The starting design is a 64-residue minibinder that lays its third strand alongside a strand of its target, large ribosomal subunit protein uL22 from an Elusimicrobiota bacterium. All structures and binding outcomes here are computed predictions, not laboratory measurements.

Target sequence: MAEAVARALWARYAPRKVGQVASLISRKNAQRALLSLEFLPKGSSVLVKKTLESALSNLGGKLGRKVDPKEAWIKTCKVDQGPALKRIHAGSMGRAFPYKRKICHLTIVVSDEPESRSFHGTKSTA

Starting binder: HEVRNVRVVIDSPYEVTLYGQAGDELYLMPVPREDIEGLSLDTIKEWFRRQVSDIIDEIEAEHQ

Binder Leu26 and Leu28 join the strands through backbone hydrogen bonds to target Val5, Arg7 and Leu9. The binder's helix rests Ile55 against target Leu9, Trp10 and His105, while binder Asp11 and Glu15 form salt bridges with target Lys50. Each step changes the best binder so far, called the reference.

## Step 1: Leu28Phe/Trp47Phe

Problem: Does Leu28Phe/Trp47Phe strengthen binding to the target?

Solution: No, predicted binding gets weaker. Binder Phe28 keeps the strand pairing and adds target Ser54, but helix position 47 trades target Leu85 and Ile88 for Phe97, and binder Pro30 leaves target Leu47. The lost packing may outweigh the gains, though either change could be responsible.

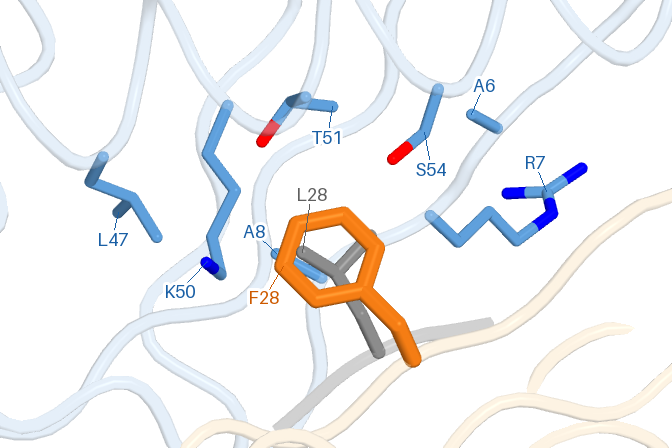
Leu28Phe near target Ala8, Lys50, Thr51 and Ser54, with the old side chain gray, the new one orange and target residues blue. Each close-up shows one of several predicted models, with close polar atoms joined by dashes; the text goes by what most predictions agree on, which may be fewer bonds.

## Step 2: Glu25Gln/Glu58Phe

Problem: How does Glu25Gln/Glu58Phe stack up against the reference?

Solution: Roughly level in predicted binding, so it is not kept. On the binder's strand, Gln25 replaces a salt bridge to target Arg7 with a hydrogen bond. On its helix, Phe58 still touches target Pro83 but cannot bridge to Lys86. Neither salt bridge appears essential.

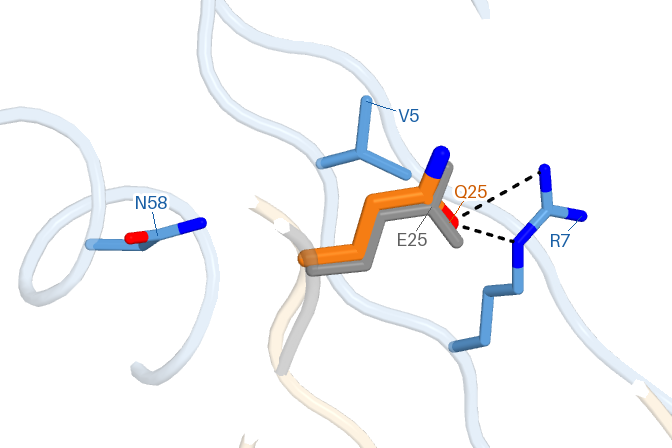
Glu25Gln beside target Val5, Arg7 and Asn58.

## Step 3: Leu28Ala

Problem: With Leu28Ala, does the binder become less sticky?

Solution: Yes, it is predicted to be far less sticky. Binder Leu28 nestles among target Arg7, Ala8, Lys50 and Thr51, whereas the alanine variant cannot be placed reliably. Alanine can make the same backbone bonds, so leucine's nonpolar bulk probably anchors the strand.

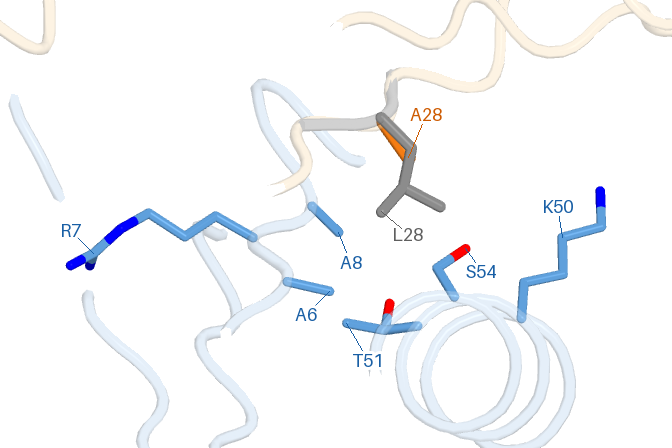
Leu28Ala overlaid on the reference pose, near target Arg7, Ala8, Lys50 and Thr51.

## Step 4: Ile44Tyr/Gln51Val

Problem: Say whether Ile44Tyr/Gln51Val raises binding.

Solution: It doesn't; computed binding is flat. Position 44 on the binder's helix makes no lasting target contact with either side chain. Position 51 goes from grazing target Trp10 to grazing Leu9 and Ile88, apparently swapping one marginal contact for another. The reference stands.

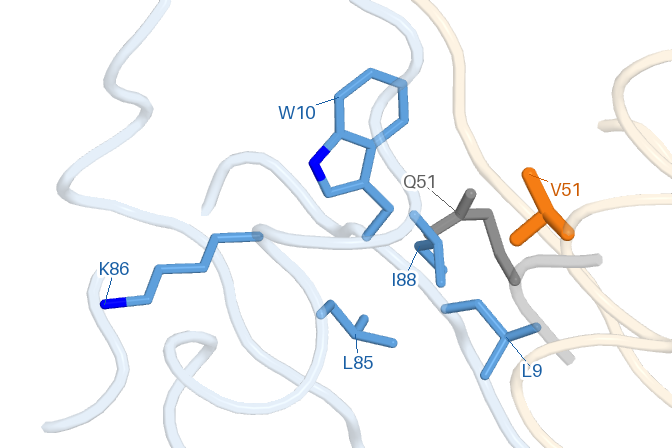
Gln51Val near target Leu9, Trp10 and Ile88.

## Step 5: Glu58Lys

Problem: How would you describe the impact of Glu58Lys on binding?

Solution: Negligible, the prediction suggests. Reversing the charge removes the salt bridge to target Lys86 and most of the contact with Pro83. As in step 2, binder position 58 seems to contribute little.

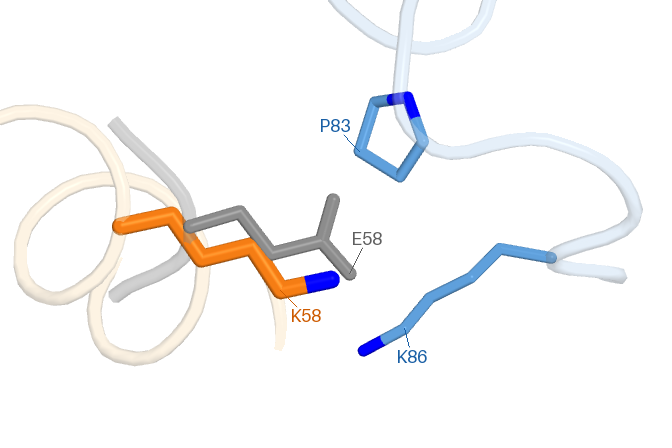
Glu58Lys beside target Pro83 and Lys86.

## Step 6: Gln51Met/Asp54Lys

Problem: Does Gln51Met/Asp54Lys strengthen binding?

Solution: Yes, it strengthens predicted binding and becomes the reference. Binder Gln51 only brushes target Trp10 and Asp54 has no steady partner, but both replacements lie against that tryptophan. Methionine and the hydrocarbon stem of lysine suit a broad aromatic ring, which may explain the gain. This step cannot divide the credit between them.

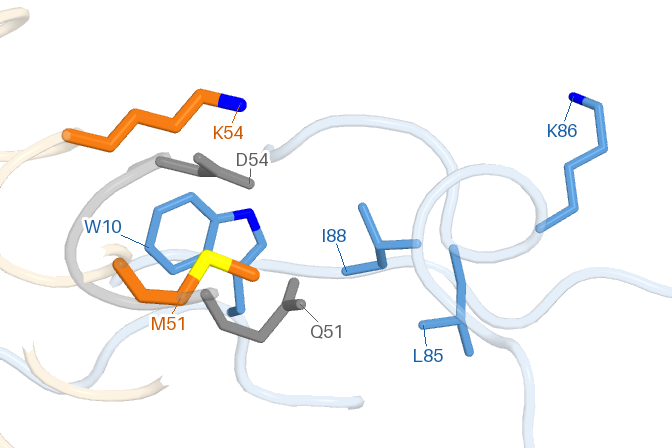
Gln51Met/Asp54Lys near target Trp10, Leu85, Lys86 and Ile88.

## Step 7: Ile55Val

Problem: How does Ile55Val compare with the reference?

Solution: About level in modelled binding, so isoleucine stays. The shorter valine retains target Leu9 and Trp10 but no longer reaches His105, suggesting that this contact alone is worth little.

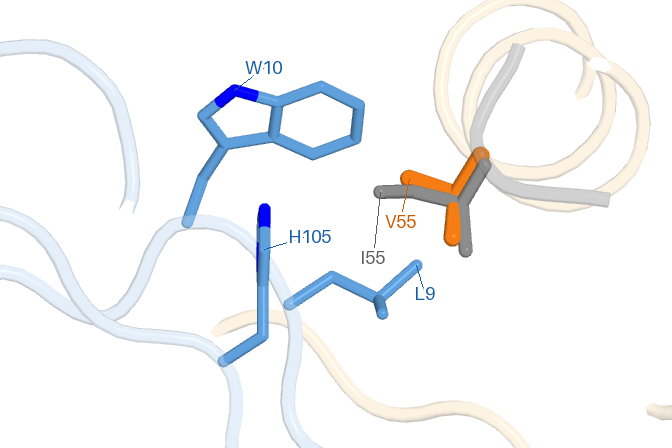
Ile55Val beside target Leu9, Trp10 and His105.

## Step 8: Leu28Phe/Ile55Trp

Problem: Does Leu28Phe/Ile55Trp make the binder less sticky?

Solution: No, it is predicted to be about equally sticky. Binder Phe28 adds target Leu47 and Ser54, while binder Trp55 trades target Trp10 for Arg7 and hydrogen-bonds to His105. However, the pose shifts, and the losses include binder Glu15's salt bridge to target Lys50 and binder Ile59's contact with target Arg7. Gains and losses seem to cancel, and neither change is kept.

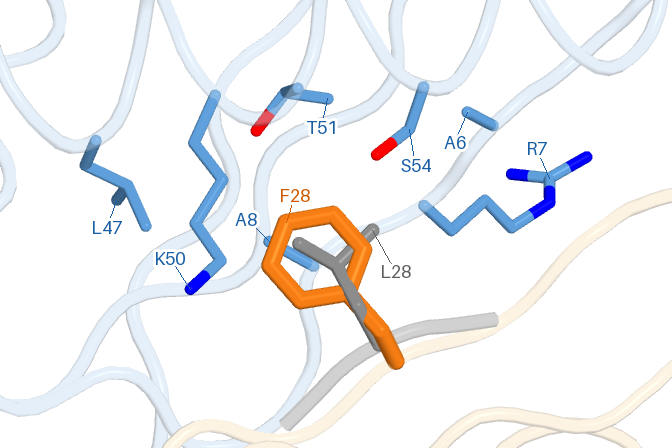
Leu28Phe among target Ala8, Leu47, Lys50, Thr51 and Ser54.

## Step 9: Met51Val

Problem: Say whether Met51Val raises binding.

Solution: It doesn't; it lowers predicted binding. Valine touches target Ile88 instead of Trp10, and binder Ile55 loses that tryptophan too. New contacts elsewhere with target Met93 and Phe97 do not compensate. Methionine's reach probably helps hold the helix against the ring.

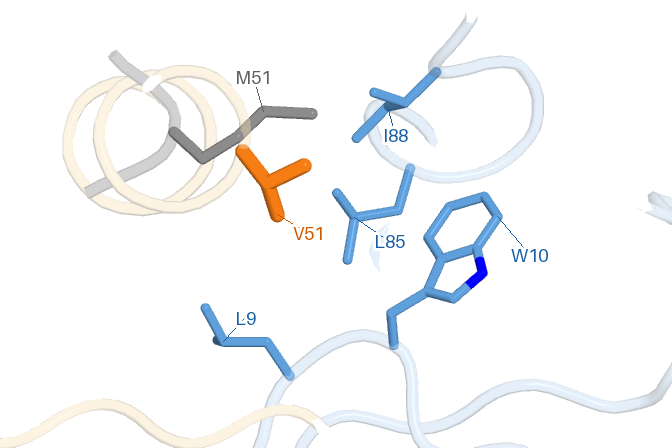
Met51Val near target Leu9, Trp10 and Ile88.

## Step 10: Glu25Met/Leu26Phe

Problem: What is the impact of Glu25Met/Leu26Phe on binding?

Solution: Most likely negligible, by the prediction, so the reference holds. Binder Met25 lies along target Arg7 without the former salt bridge, and binder Phe26 exchanges target Ser54 for Ser57. The backbone hydrogen bonds survive, which may be why both changes are tolerated.

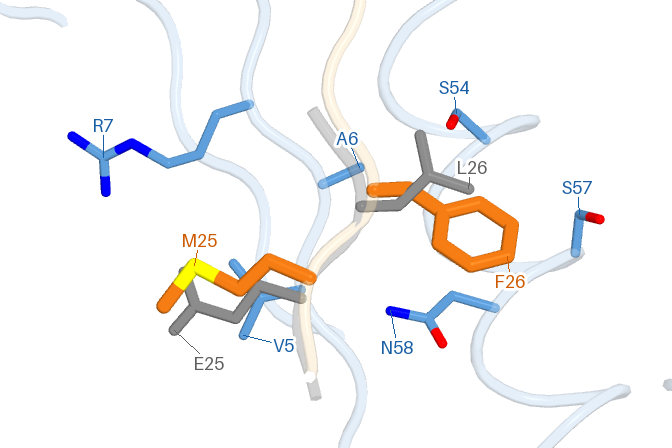
Glu25Met/Leu26Phe beside target Val5, Arg7, Ser54, Ser57 and Asn58.

## Step 11: Leu26Ile/Asp35Glu

Problem: Does Leu26Ile/Asp35Glu strengthen binding?

Solution: Yes, computed binding is stronger, and both changes carry forward. Binder Ile26 keeps the strand pairing and target Ser54 and Asn58, while losing Ala6. In a binder loop, the longer Glu35 keeps aspartate's salt bridge to target Arg12 and adds one to Arg101, although that one is absent from later models. Isoleucine's preference for strands or glutamate's reach could help, but neither is isolated.

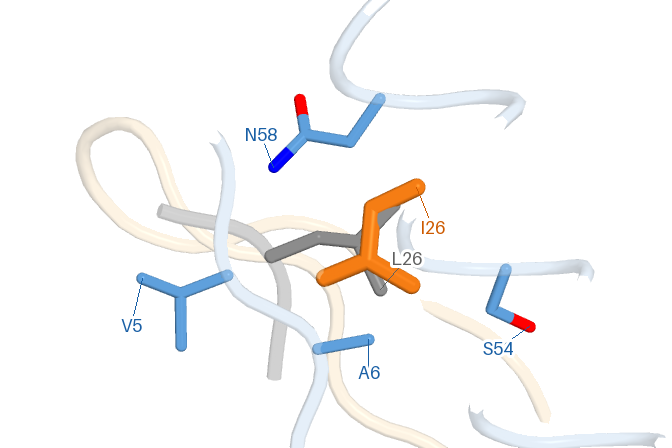
Leu26Ile beside target Val5, Ala6, Ser54 and Asn58.

## Step 12: Ile55Arg

Problem: How does Ile55Arg stack up against the reference?

Solution: Ahead of it in predicted binding, making this the new reference. Arginine preserves isoleucine's contacts with target Leu9, Trp10 and His105 and adds a salt bridge to target Asp80. Its stem apparently does the nonpolar work while its charged tip reaches the acid.

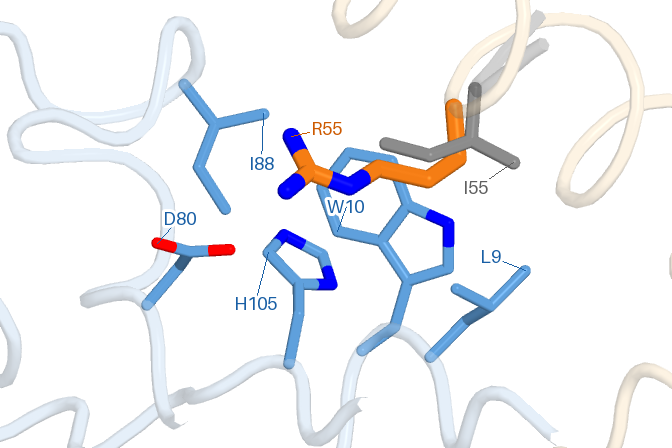
Ile55Arg among target Leu9, Trp10, Asp80 and His105.

## Step 13: Ile26Leu/Arg55Met

Problem: With Ile26Leu/Arg55Met, does the binder become less sticky?

Solution: Yes, it is modelled as less sticky. Binder Met55 covers target Leu9, Trp10 and His105 but cannot bridge to Asp80, while binder Leu26 regains target Ala6. The missing charge is a plausible cause, though undoing the isoleucine may also matter.

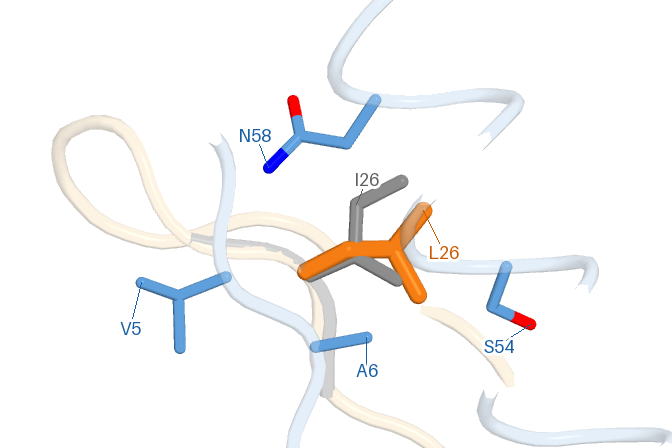
Ile26Leu beside target Val5, Ala6, Ser54 and Asn58.

## Step 14: Glu35Asp/Arg55Ser

Problem: Say whether Glu35Asp/Arg55Ser raises binding.

Solution: It doesn't; predicted binding falls. Binder Asp35 still pairs with target Arg12. The binder's small Ser55 touches target Leu9 and hydrogen-bonds to Trp10, but gives up His105 and Asp80. The contacts point toward position 55 without ruling out its companion change.

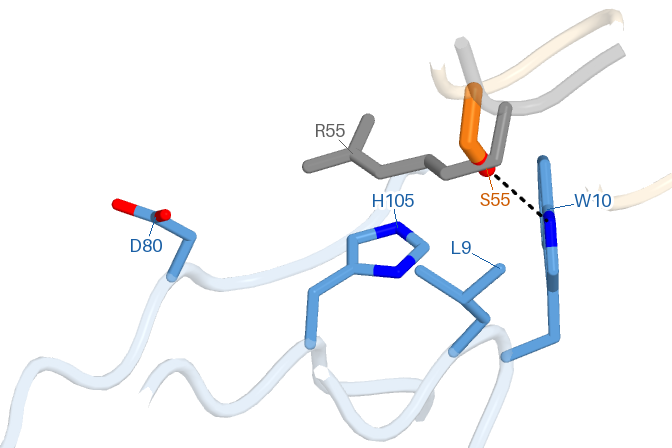
Arg55Ser near target Leu9, Trp10, Asp80 and His105.

## Step 15: Arg55Gln

Problem: How would you describe the impact of Arg55Gln on binding?

Solution: Negative, according to the prediction. Glutamine keeps target Leu9 and hydrogen-bonds to His105, yet loses both the Trp10 contact and the Asp80 salt bridge. With no second change involved, this suggests that a neutral hydrogen bond cannot replace arginine's length and charge.

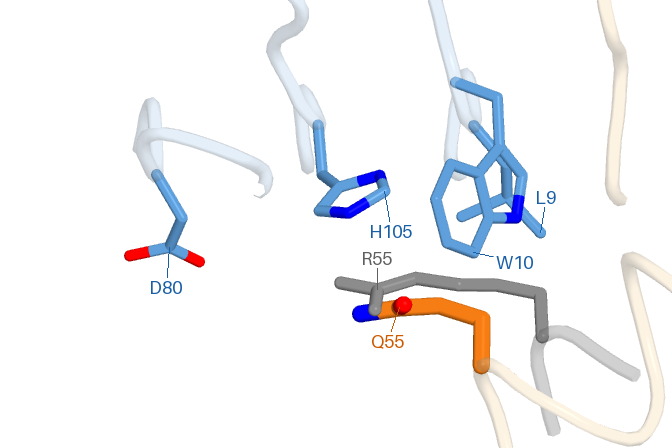
Arg55Gln near target Leu9, Trp10, Asp80 and His105.

## Step 16: Glu25Met

Problem: Does Glu25Met strengthen binding?

Solution: No, expected binding stays about the same, and glutamate remains. Methionine keeps target Val5 and replaces the salt bridge to target Arg7 with simple packing. Together with steps 2 and 10, this suggests that binder position 25 needs no charge.

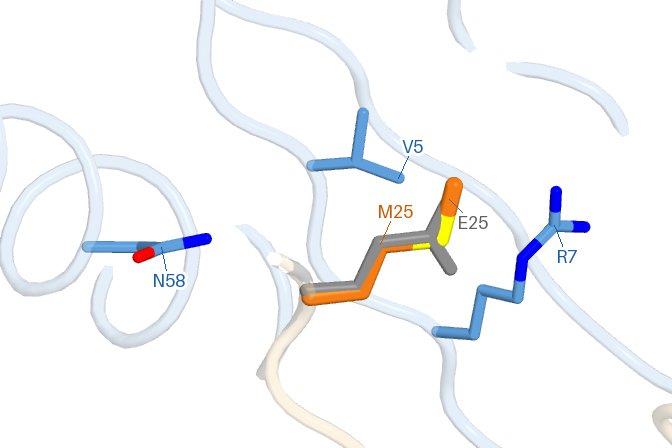
Glu25Met beside target Val5, Arg7 and Asn58.

## Step 17: Ile26Met/Met29Phe

Problem: Where does Ile26Met/Met29Phe stand against the reference?

Solution: Far behind it in predicted binding. Binder Met26 keeps its backbone bonds while trading target Ser54 for Ala6, and binder Phe29 touches target Trp10 as methionine does. Farther away, binder Asp11 and Glu15 both lose their salt bridges to target Lys50. That may account for the drop, but the local contacts do not reveal which change causes it.

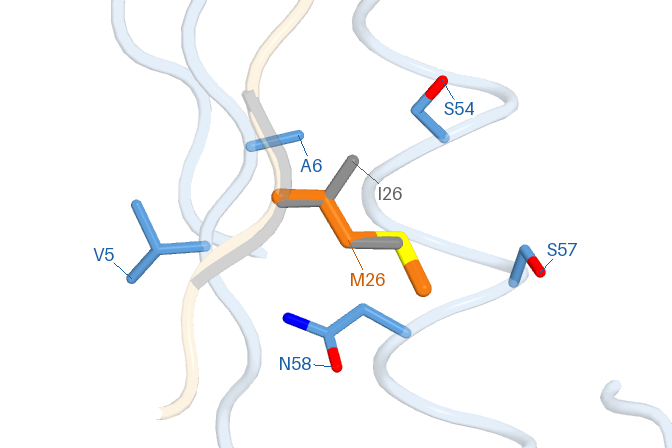
Ile26Met near target Val5, Ala6, Ser54 and Asn58.

## Step 18: Ile26Tyr/Ile59Leu

Problem: Does Ile26Tyr/Ile59Leu leave the binder less sticky?

Solution: No, it is computed to be about as sticky, and the reference stays. Binder Tyr26 holds the strand pairing and exchanges target Ser54 for Ala6 and Ser57. On the binder's helix, Leu59 takes over isoleucine's contact with target Arg7. As in step 10, position 26 seems to have room for a ring.

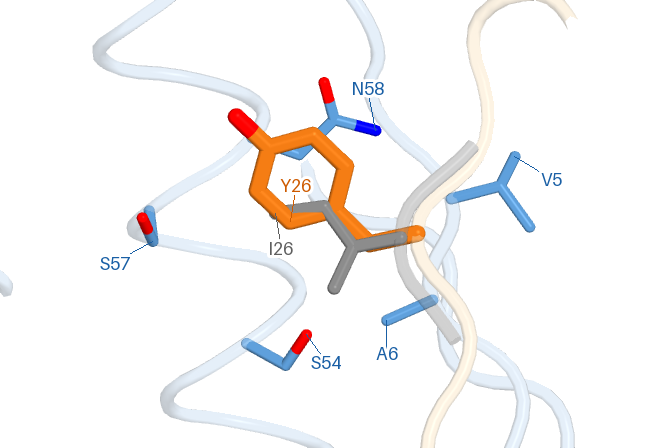
Ile26Tyr near target Ala6, Ser54, Ser57 and Asn58.

## What this target wants

The best design comes from step 12 and carries Leu26Ile/Asp35Glu/Gln51Met/Asp54Lys/Ile55Arg. Its predicted binding is far better than the starting design's, and its interface is modelled with confidence.

Final binder: HEVRNVRVVIDSPYEVTLYGQAGDEIYLMPVPREEIEGLSLDTIKEWFRRMVSKRIDEIEAEHQ

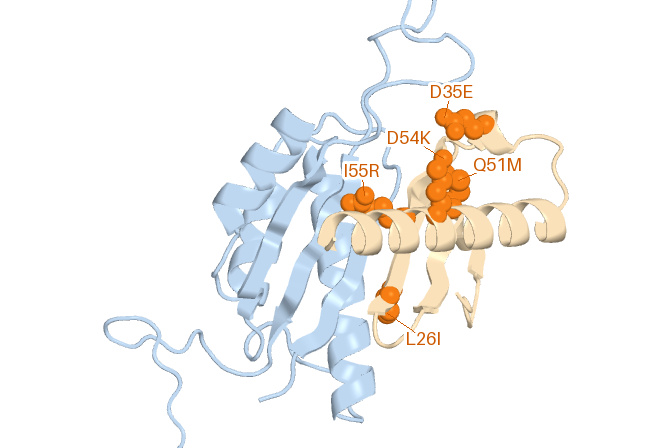
The final complex, with the target pale blue, the binder pale orange and side chains that differ from the start as orange spheres.

The predictions favor a binder strand paired with target Val5, Arg7 and Leu9 and anchored by a substantial nonpolar side chain at binder position 28. Leucine serves well there, and neither variant containing Phe28 improves on it. Binder Ile26 and Glu35 are favored as a pair, with the acid facing target Arg12.

On the binder's helix, they favor long, flexible side chains around target Trp10: methionine at 51, accompanied by lysine at 54, and arginine at 55, which also reaches target Asp80. Binder positions 25 and 58 tolerate different chemistries, with no predicted gain from those tried.

The predictions argue against shrinking binder Leu28 to alanine, shortening Met51 to valine, or replacing Arg55 with a neutral residue. They also disfavor Leu28Phe/Trp47Phe and, strongly, Ile26Met/Met29Phe. The latter suggests preserving the salt bridges from binder Asp11 and Glu15 to target Lys50.